An antibody Fv against HspR

The target is HspR, a putative heat shock protein from the Terrabacteria group, and the sequence used may be a single domain of it.

Target sequence: MNRPAATEPWFSIGVVARMVNLHPQTLRLYERVGLIAPARSPGNVRLYSESDVERLHKICRLTDELGVNLAAVEVIMRLTDTIEQLQREIETMKAMCEEWKRPGRSGEVTPNTGEEAQ

Starting Fv: VH: QVQLQQSGPRLVRPSQTLSLTCAISGDSVSSIYAIWSWIRQSPSRGLEWLGRTKYRSRWINDYAVSVKSRITVNPDTSRNQFTLQLNSVTPEDTALYYCARIYFKFDGNNIDVSFYWGQGTLVTVSS VL: QSALTQPASVSGSPGQSITISCTGTSSDGEELDFVNWYQQHPDKAPKVLLYEVSKRASGVSSRFSGSKSGNTASLTISGLQAEDQADYHCSSDSDTELEVFGGGTKLTVL

Predicted starting complex, target first:
Amino acid sequence: MNRPAATEPWFSIGVVARMVNLHPQTLRLYERVGLIAPARSPGNVRLYSESDVERLHKICRLTDELGVNLAAVEVIMRLTDTIEQLQREIETMKAMCEEWKRPGRSGEVTPNTGEEAQ
Amino acid sequence: QVQLQQSGPRLVRPSQTLSLTCAISGDSVSSIYAIWSWIRQSPSRGLEWLGRTKYRSRWINDYAVSVKSRITVNPDTSRNQFTLQLNSVTPEDTALYYCARIYFKFDGNNIDVSFYWGQGTLVTVSS
Amino acid sequence: QSALTQPASVSGSPGQSITISCTGTSSDGEELDFVNWYQQHPDKAPKVLLYEVSKRASGVSSRFSGSKSGNTASLTISGLQAEDQADYHCSSDSDTELEVFGGGTKLTVL
């Protein structure tokens, strides 16, 4: 079992169920349909991260506070995942562009010198 | 309307790798509503779930503890199939191997569920 | 824990009702909330009859019904017919999320 950091999985299903006020059966259903994807220990025990708990809180807000049905929640969460992935790709592209524009590179083609690379 | 067509060798020698393929028609292996599984059946152990792959924003694979160190299930989107690879086989791996699709899609707050199993491939592991 | 217990065999006469049990290891029966039932004729793949304890798969006769009480799930076949002679398996979702199968029950129609 990996040691926890902010994104590392270490909460058990029983703990998470209490944290988000859902039945363990509901958590199993959400995993089956793909709303959440907890990690598995070598013994296949479900382990949830802090990020998983925050995702569950978002799902619960949609269902409980806003009355969104689960079919729509699935779509919303999938679109949100896509937006987050695209944002990360944009940040990567911006970093690559800034590396291309660094002082001292104007008018020349040079390999990454490591000066400000990193 | 989904169909699963299995293929692969019927005889494998001990210590070799067992490889089976399940070709899919009528659905995509990257369907976000499908779970693609391998199950085997033998007289001594009955039905035994081996592992699965599914696409939910990324590929997620899960394997039975008993075979976890030896198994890989791989989706192949270009050929629309998924494969079972089981390393270091012994005669105890002799079984009838099935591939299966389990379909789960929300309909409002309810779930549409359907199941389809391939017809099976008998694999014998012996010298 | 992950094992499901089924009787090895059951028998009944045409027209009777029979019940096949599937017993889990948990005292509260939570592992049985996702019980599936399968029918398997000789030389054929298993066919899903019921899922989520009592929901019938498409095309399955209403003669097949399911229930759960405590740590035991039950498949009931009413109006037994000759073609019901087959092996019957239960499966469930466990805490480890592995699909776990019972040992199977051979149904003989007398």

The site includes a helical stretch from Q25 to V33, another from L70 to Q85, and strand and loop residues from G34 to R46. Target residues carry no prefix, while H: and L: mark the antibody's heavy and light chains. Numbering runs sequentially along each chain and follows no antibody scheme.

At the start, CDR-H3 lies against both helical stretches, CDR-H1 meets R78, and CDR-H2 reaches E31, G34 and D81. The heavy framework contacts S41 through N44, CDR-L1 covers Q25, L29 and R32, and CDR-L3 pairs with R46. All structures and binding effects here are computed, not measured. Each mutant is built on the best design so far, called the parent, and compared with it.

1. According to the structural model, H:N109M with L:S94Y decreases binding to the target. In CDR-H3, H:N109 rests against N69 and hydrogen bonds to the L70 backbone. Methionine keeps the N69 contact but has no amide to make that bond. In CDR-L3, the new tyrosine only grazes R46. Although L:E30 and L:D33 gain salt bridges to R28, H:F106 loses contact with L35. The missing hydrogen bond is a plausible cost, but neither mutation is tested alone. The starting design remains the parent.

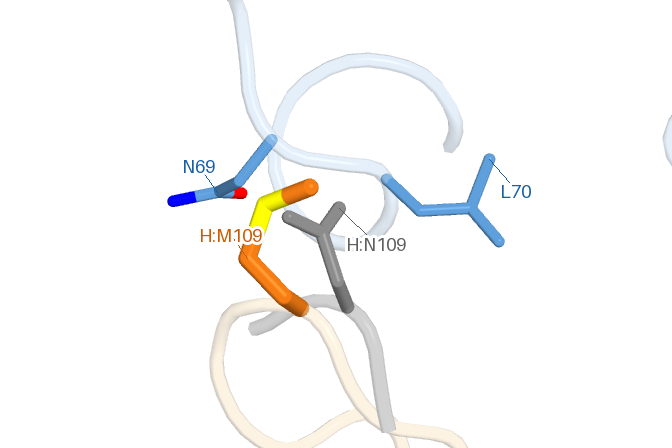
H:N109M beside N69 and L70, with the old side chain in gray, the new one in orange and target residues in blue. Only one of the repeated predictions is pictured each time, with dashes for its possible hydrogen bonds; some don't hold up in repeat predictions, and the text doesn't count them.

2. Between the parent and the mutant carrying H:I32T and L:F34Y, the better predicted binder is the mutant. In CDR-H1, threonine lies against R78 as isoleucine did, with a smaller, more polar side chain. In CDR-L1, tyrosine keeps the contact with R32 but gives up L29. Meanwhile H:Y33 gains hydrogen bonds to E74 and R78, and L:D93 loses its salt bridge to R46. The benefit may come from how CDR-H1 settles on the helix, though it cannot be assigned to either mutation. Both are carried forward.

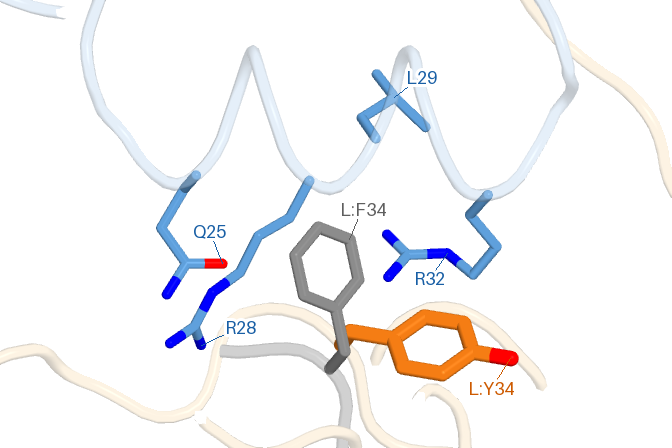
L:F34Y with target residues Q25, R28, L29 and R32.

3. The predicted effect of H:Y33K, H:K54L and L:Y34F on binding is an improvement. Lysine at H:33 gives up the tyrosine's bonds to E74 and R78 and finds no stable partner. In CDR-H2, H:K54 lay against G34, whereas leucine only brushes V33 and G34. The restored L:F34 spreads across Q25, R28, L29 and R32. Elsewhere, H:I111 packs against L29 and L:D93 regains R46, while some framework contacts loosen. Better nonpolar cover of L29 may outweigh the lost hydrogen bonds, but the mutations share the credit. This mutant becomes the parent.

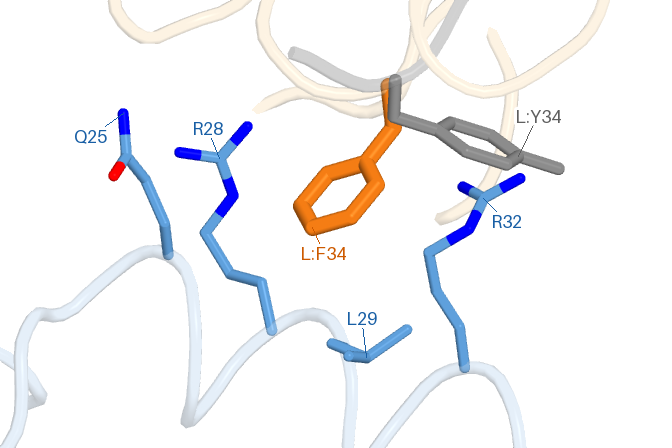
L:Y34F with target residues Q25, R28, L29 and R32.

4. According to the prediction, the H:F106V mutant binds far worse than the parent. This CDR-H3 phenylalanine touches V33, L70, A71 and E74, spanning a largely hydrophobic patch formed by the two helical stretches. Valine reaches only L70 and A71. Since this is the sole mutation, we can infer that hydrophobic character is not enough here: the side chain probably also needs the reach and broad face of a ring. The parent is kept.

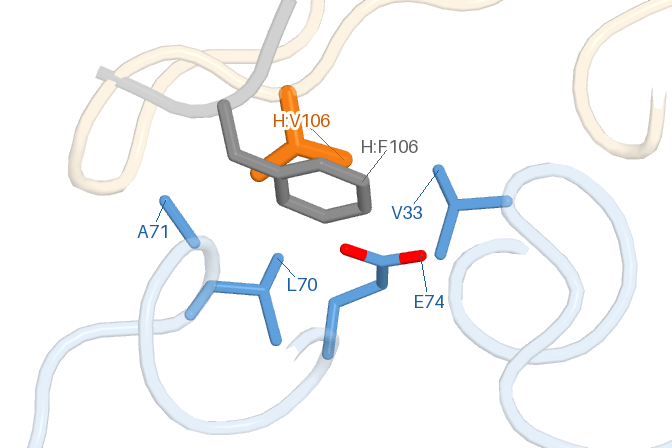
H:F106V with target residues V33, L70, A71 and E74.

5. For the mutant combining H:S57Y, H:F106I and H:N109Y, predicted affinity falls. In CDR-H2, H:S57 hydrogen bonds to D81, while the bulkier tyrosine instead meets I36, R55 and the A37 backbone. Isoleucine at H:106 retains only A71, and tyrosine at H:109 loses both N69 and L70. The backbone bonds from H:G108 to L70 and A71 also disappear, as does the contact of H:I111 with L29. This suggests a general loosening of CDR-H3, although the share of each mutation is unknown. None is retained.

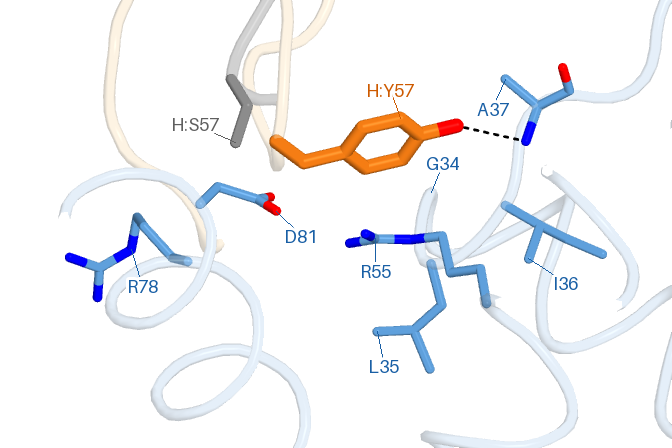
H:S57Y with target residues G34, L35, I36, A37, R55, R78 and D81.

6. Together, H:R56S, H:F104L and L:E97D seem to diminish predicted affinity greatly. In the parent, H:R56 of CDR-H2 bonds to the V33 backbone and lies over G34, H:F104 of CDR-H3 presses on V33, and L:E97 of CDR-L3 skims R40 and N44. The mutant cannot be placed reliably on the target, so its contacts are unknown. Shortening two side chains that converge on V33 is a possible cause, but that inference rests on the parent alone. The mutations are dropped.

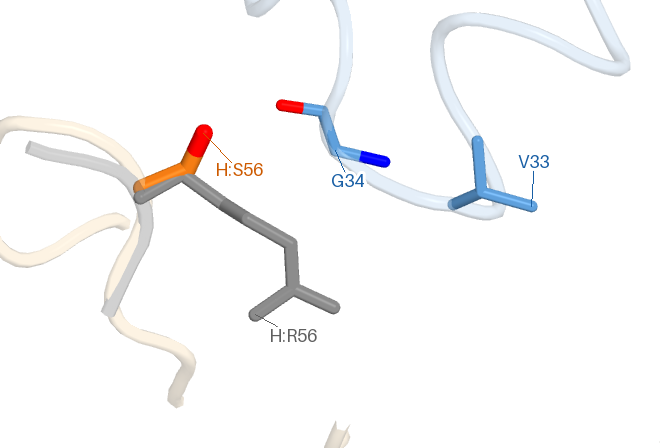
H:R56S near V33 and G34, with the mutant overlaid on the parent's pose.

7. According to the structural model, H:I35A increases binding to the target. This CDR-H1 isoleucine makes only glancing contact with R32 and V33, and alanine makes no lasting contact. The gains appear in the framework, where H:Y63 bonds through its backbone to N44, H:V65 meets G43, and H:K68 bonds to the S41 backbone. In exchange, L:S94 loses its backbone bond to R46 and L:L98 leaves E31. Removing bulk may let the heavy chain seat more favorably, so a residue can matter without holding the target itself. This mutant becomes the parent.

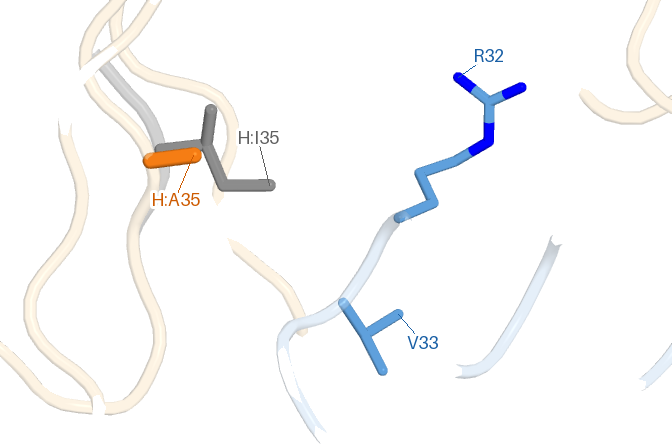
H:I35A with target residues R32 and V33.

8. Between the parent and the mutant carrying H:T32S and L:T96E, neither is clearly the better predicted binder. Serine lacks threonine's methyl group, and its contact with R78 is faint. In CDR-L3, glutamate no longer packs against N44, but keeps the backbone bond to it and adds one to R40. Backbone bonds do not require a particular side chain, which may explain the tolerance at L:96. The parent stays.

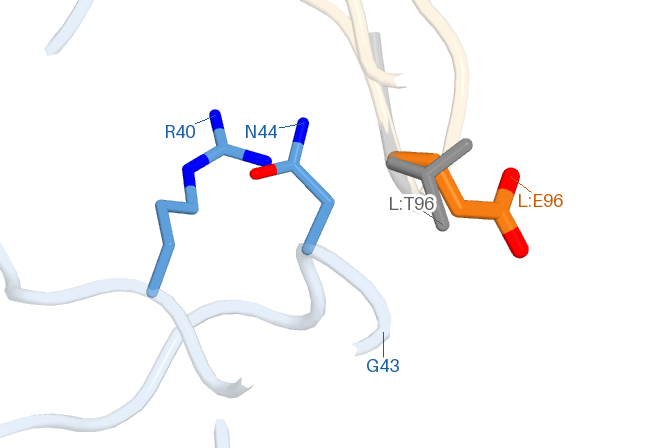
L:T96E with target residues R40, G43 and N44.

9. The computed effect of H:I60T with L:D93S on binding is about neutral. In CDR-H2, isoleucine rests on A37, which threonine scarcely reaches. L:D93 forms salt bridges with R28 and R32, while the uncharged serine only brushes them. The contacts do not explain why these losses cost so little, although salt bridges often repay little more than the price of stripping water from their charges. Neither mutation is kept.

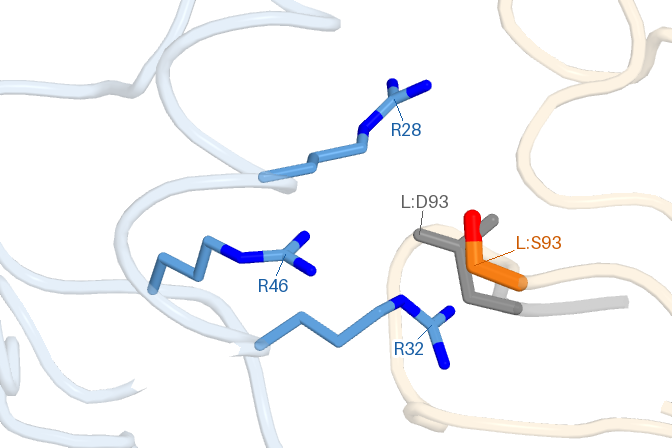
L:D93S with target residues R28, R32 and R46.

10. For the mutant with H:K33S and L:D95G, modelled affinity stays roughly level. Serine removes a positive charge that sits close to R78, but forms no steady contact of its own. Glycine in CDR-L3 preserves the backbone bond to R40 and adds one to R46, suggesting that the aspartate side chain is dispensable. Elsewhere, L:D33 gains a hydrogen bond to Q25 and H:F104 loses R32. The parent is unchanged.

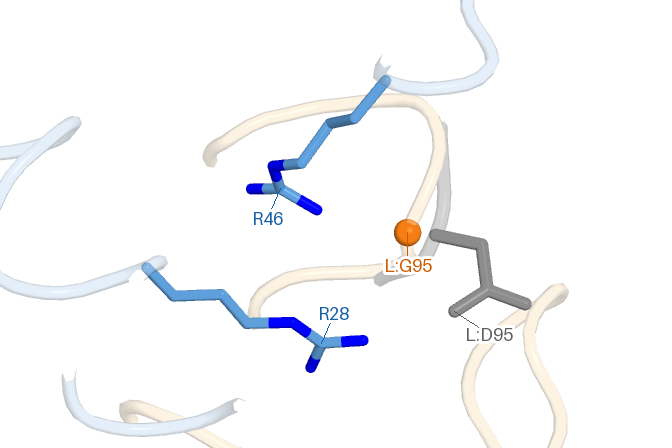
L:D95G with target residues R28 and R46.

11. L:D93N seems to leave predicted affinity intact. Asparagine has nearly the shape of aspartate without its charge, and it trades the salt bridges to R28 and R32 for a hydrogen bond to R46. The L:S94 backbone also bonds to R46, and L:L98 returns to E31. Taken with the serine in mutant 9, this implies that L:93 need not be acidic, despite the arginines around it. The mutation is not carried forward.

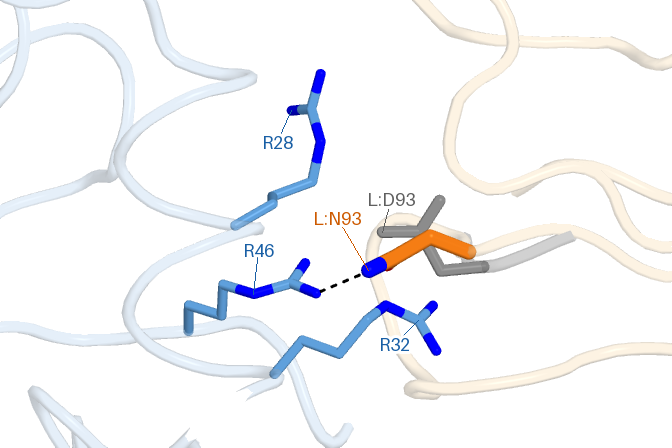
L:D93N with target residues R28, R32 and R46.

12. According to the structural model, L:D33Y with L:D95Q leaves binding essentially unaffected. In CDR-L1, tyrosine stays against Q25 but cannot replace the salt bridge to R28. At L:95, the backbone bond moves from R40 to R46. The L:S94 backbone also gains R46, while L:D93 loses R32 and H:V65 loses G43. Even with two acidic side chains gone, the light chain appears able to compensate by changing partners. The parent is retained.

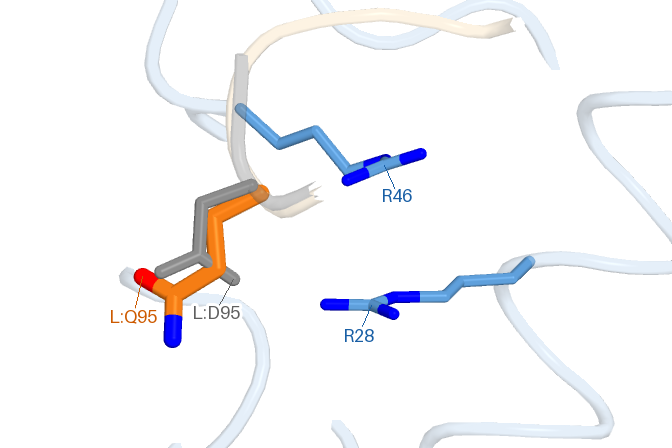
L:D95Q with target residues R28 and R46.

13. Between the parent and the mutant carrying L:E31D and L:F34Y, the prediction favors neither. L:E31 is only marginally in touch with R28, and the shorter aspartate lies against Q25 instead. Tyrosine at L:34 keeps Q25, L29 and R32 but loses R28, whose salt bridge passes from L:D33 to L:D95. Either aromatic ring seems able to cover this helical surface. Both mutations are set aside.

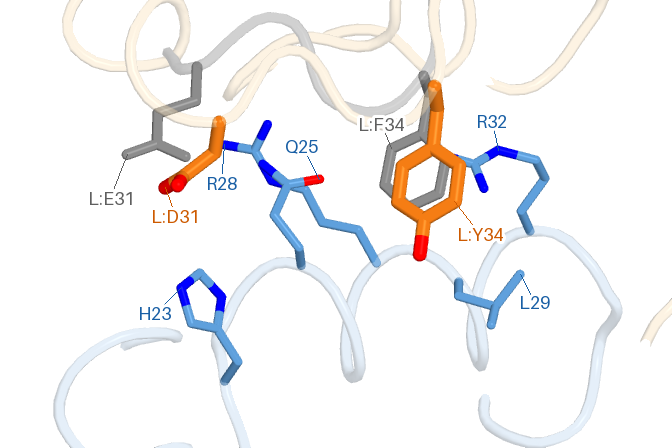
L:F34Y and L:E31D with target residues H23, Q25, R28, L29 and R32.

14. Judged against the parent, the predicted effect of H:F106Y, H:G108K and L:E30D is about neutral. Tyrosine at H:106 loses V33 but holds L70, A71 and E74, consistent with a need for a large ring. Lysine at H:108 preserves glycine's backbone bonds to L70 and A71 and adds contact with N69. In CDR-L1, aspartate exchanges a slight touch on R28 for contact with H23 and Q25, and other light chain contacts rearrange. Gains and losses could be cancelling here. The parent stays.

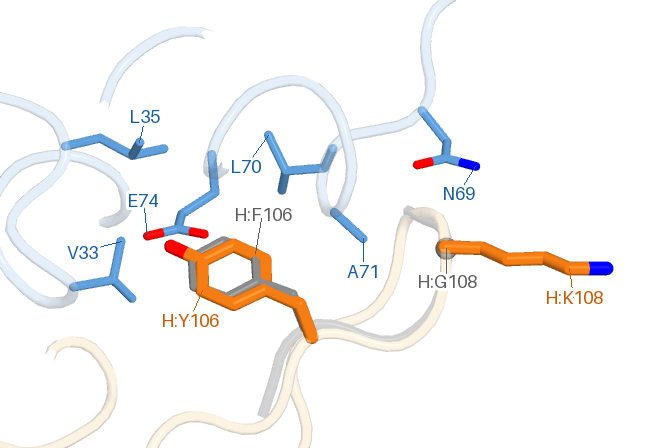
H:F106Y and H:G108K with target residues V33, L35, N69, L70, A71 and E74.

15. According to the prediction, the mutant with L:G29V and L:F34Y binds much as the parent does. Neither glycine nor valine at L:29 in CDR-L1 engages the target steadily. Tyrosine again covers Q25, L29 and R32 without R28, this time adding a hydrogen bond to the Q25 backbone. The extra bond brings no evident net benefit, so the ring is probably the useful part. The parent is kept.

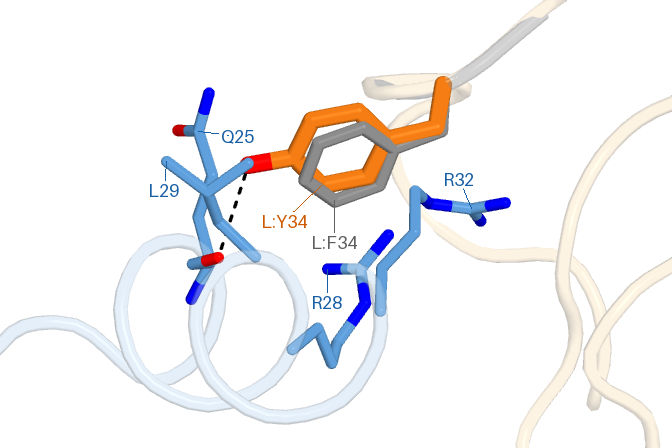
L:F34Y with target residues Q25, R28, L29 and R32.

The best design overall is mutant 7, which carries H:I32T, H:Y33K, H:I35A and H:K54L with the starting light chain. It is predicted to bind far better than the starting Fv, and its interface is modelled with confidence.

Final Fv: VH: QVQLQQSGPRLVRPSQTLSLTCAISGDSVSSTKAAWSWIRQSPSRGLEWLGRTLYRSRWINDYAVSVKSRITVNPDTSRNQFTLQLNSVTPEDTALYYCARIYFKFDGNNIDVSFYWGQGTLVTVSS VL: QSALTQPASVSGSPGQSITISCTGTSSDGEELDFVNWYQQHPDKAPKVLLYEVSKRASGVSSRFSGSKSGNTASLTISGLQAEDQADYHCSSDSDTELEVFGGGTKLTVL

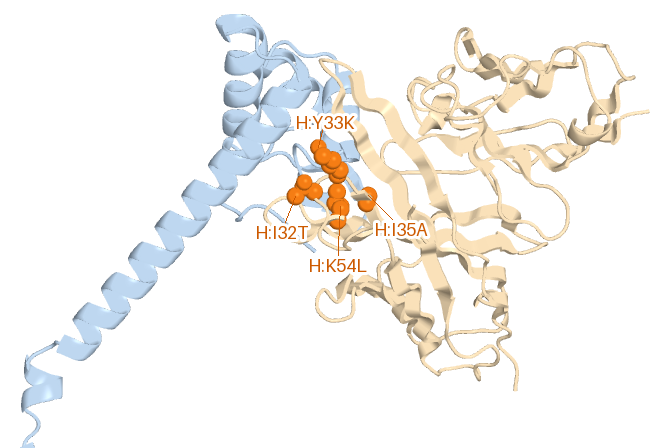
The final complex, with the target in pale blue, the binder in pale orange and side chains that differ from the start as orange spheres.

The predictions favor a binder anchored by CDR-H3. The clearest preference is for an aromatic ring at H:106, lying across L70, A71 and E74. Around it, the best design has backbone bonds from H:108, an asparagine at H:109 bonding to L70, and hydrophobic H:F104 and H:I111 against V33. H:R56 and H:S57 add hydrogen bonds to the V33 backbone and D81. The case for these supporting residues rests on contacts and combined mutations, so it is less certain. A small side chain is favored at H:35, where alanine accompanies fuller framework contact from S41 to N44.

On the light chain, the predictions accept phenylalanine or tyrosine at L:34 and tolerate considerable change at L:93, L:95 and L:96. Although the site is rich in arginine, none of the aspartates replaced appears essential. The changes to avoid are a smaller, branched side chain at H:106 and, more tentatively, losing the amide of H:N109 or shortening H:R56 and H:F104 together.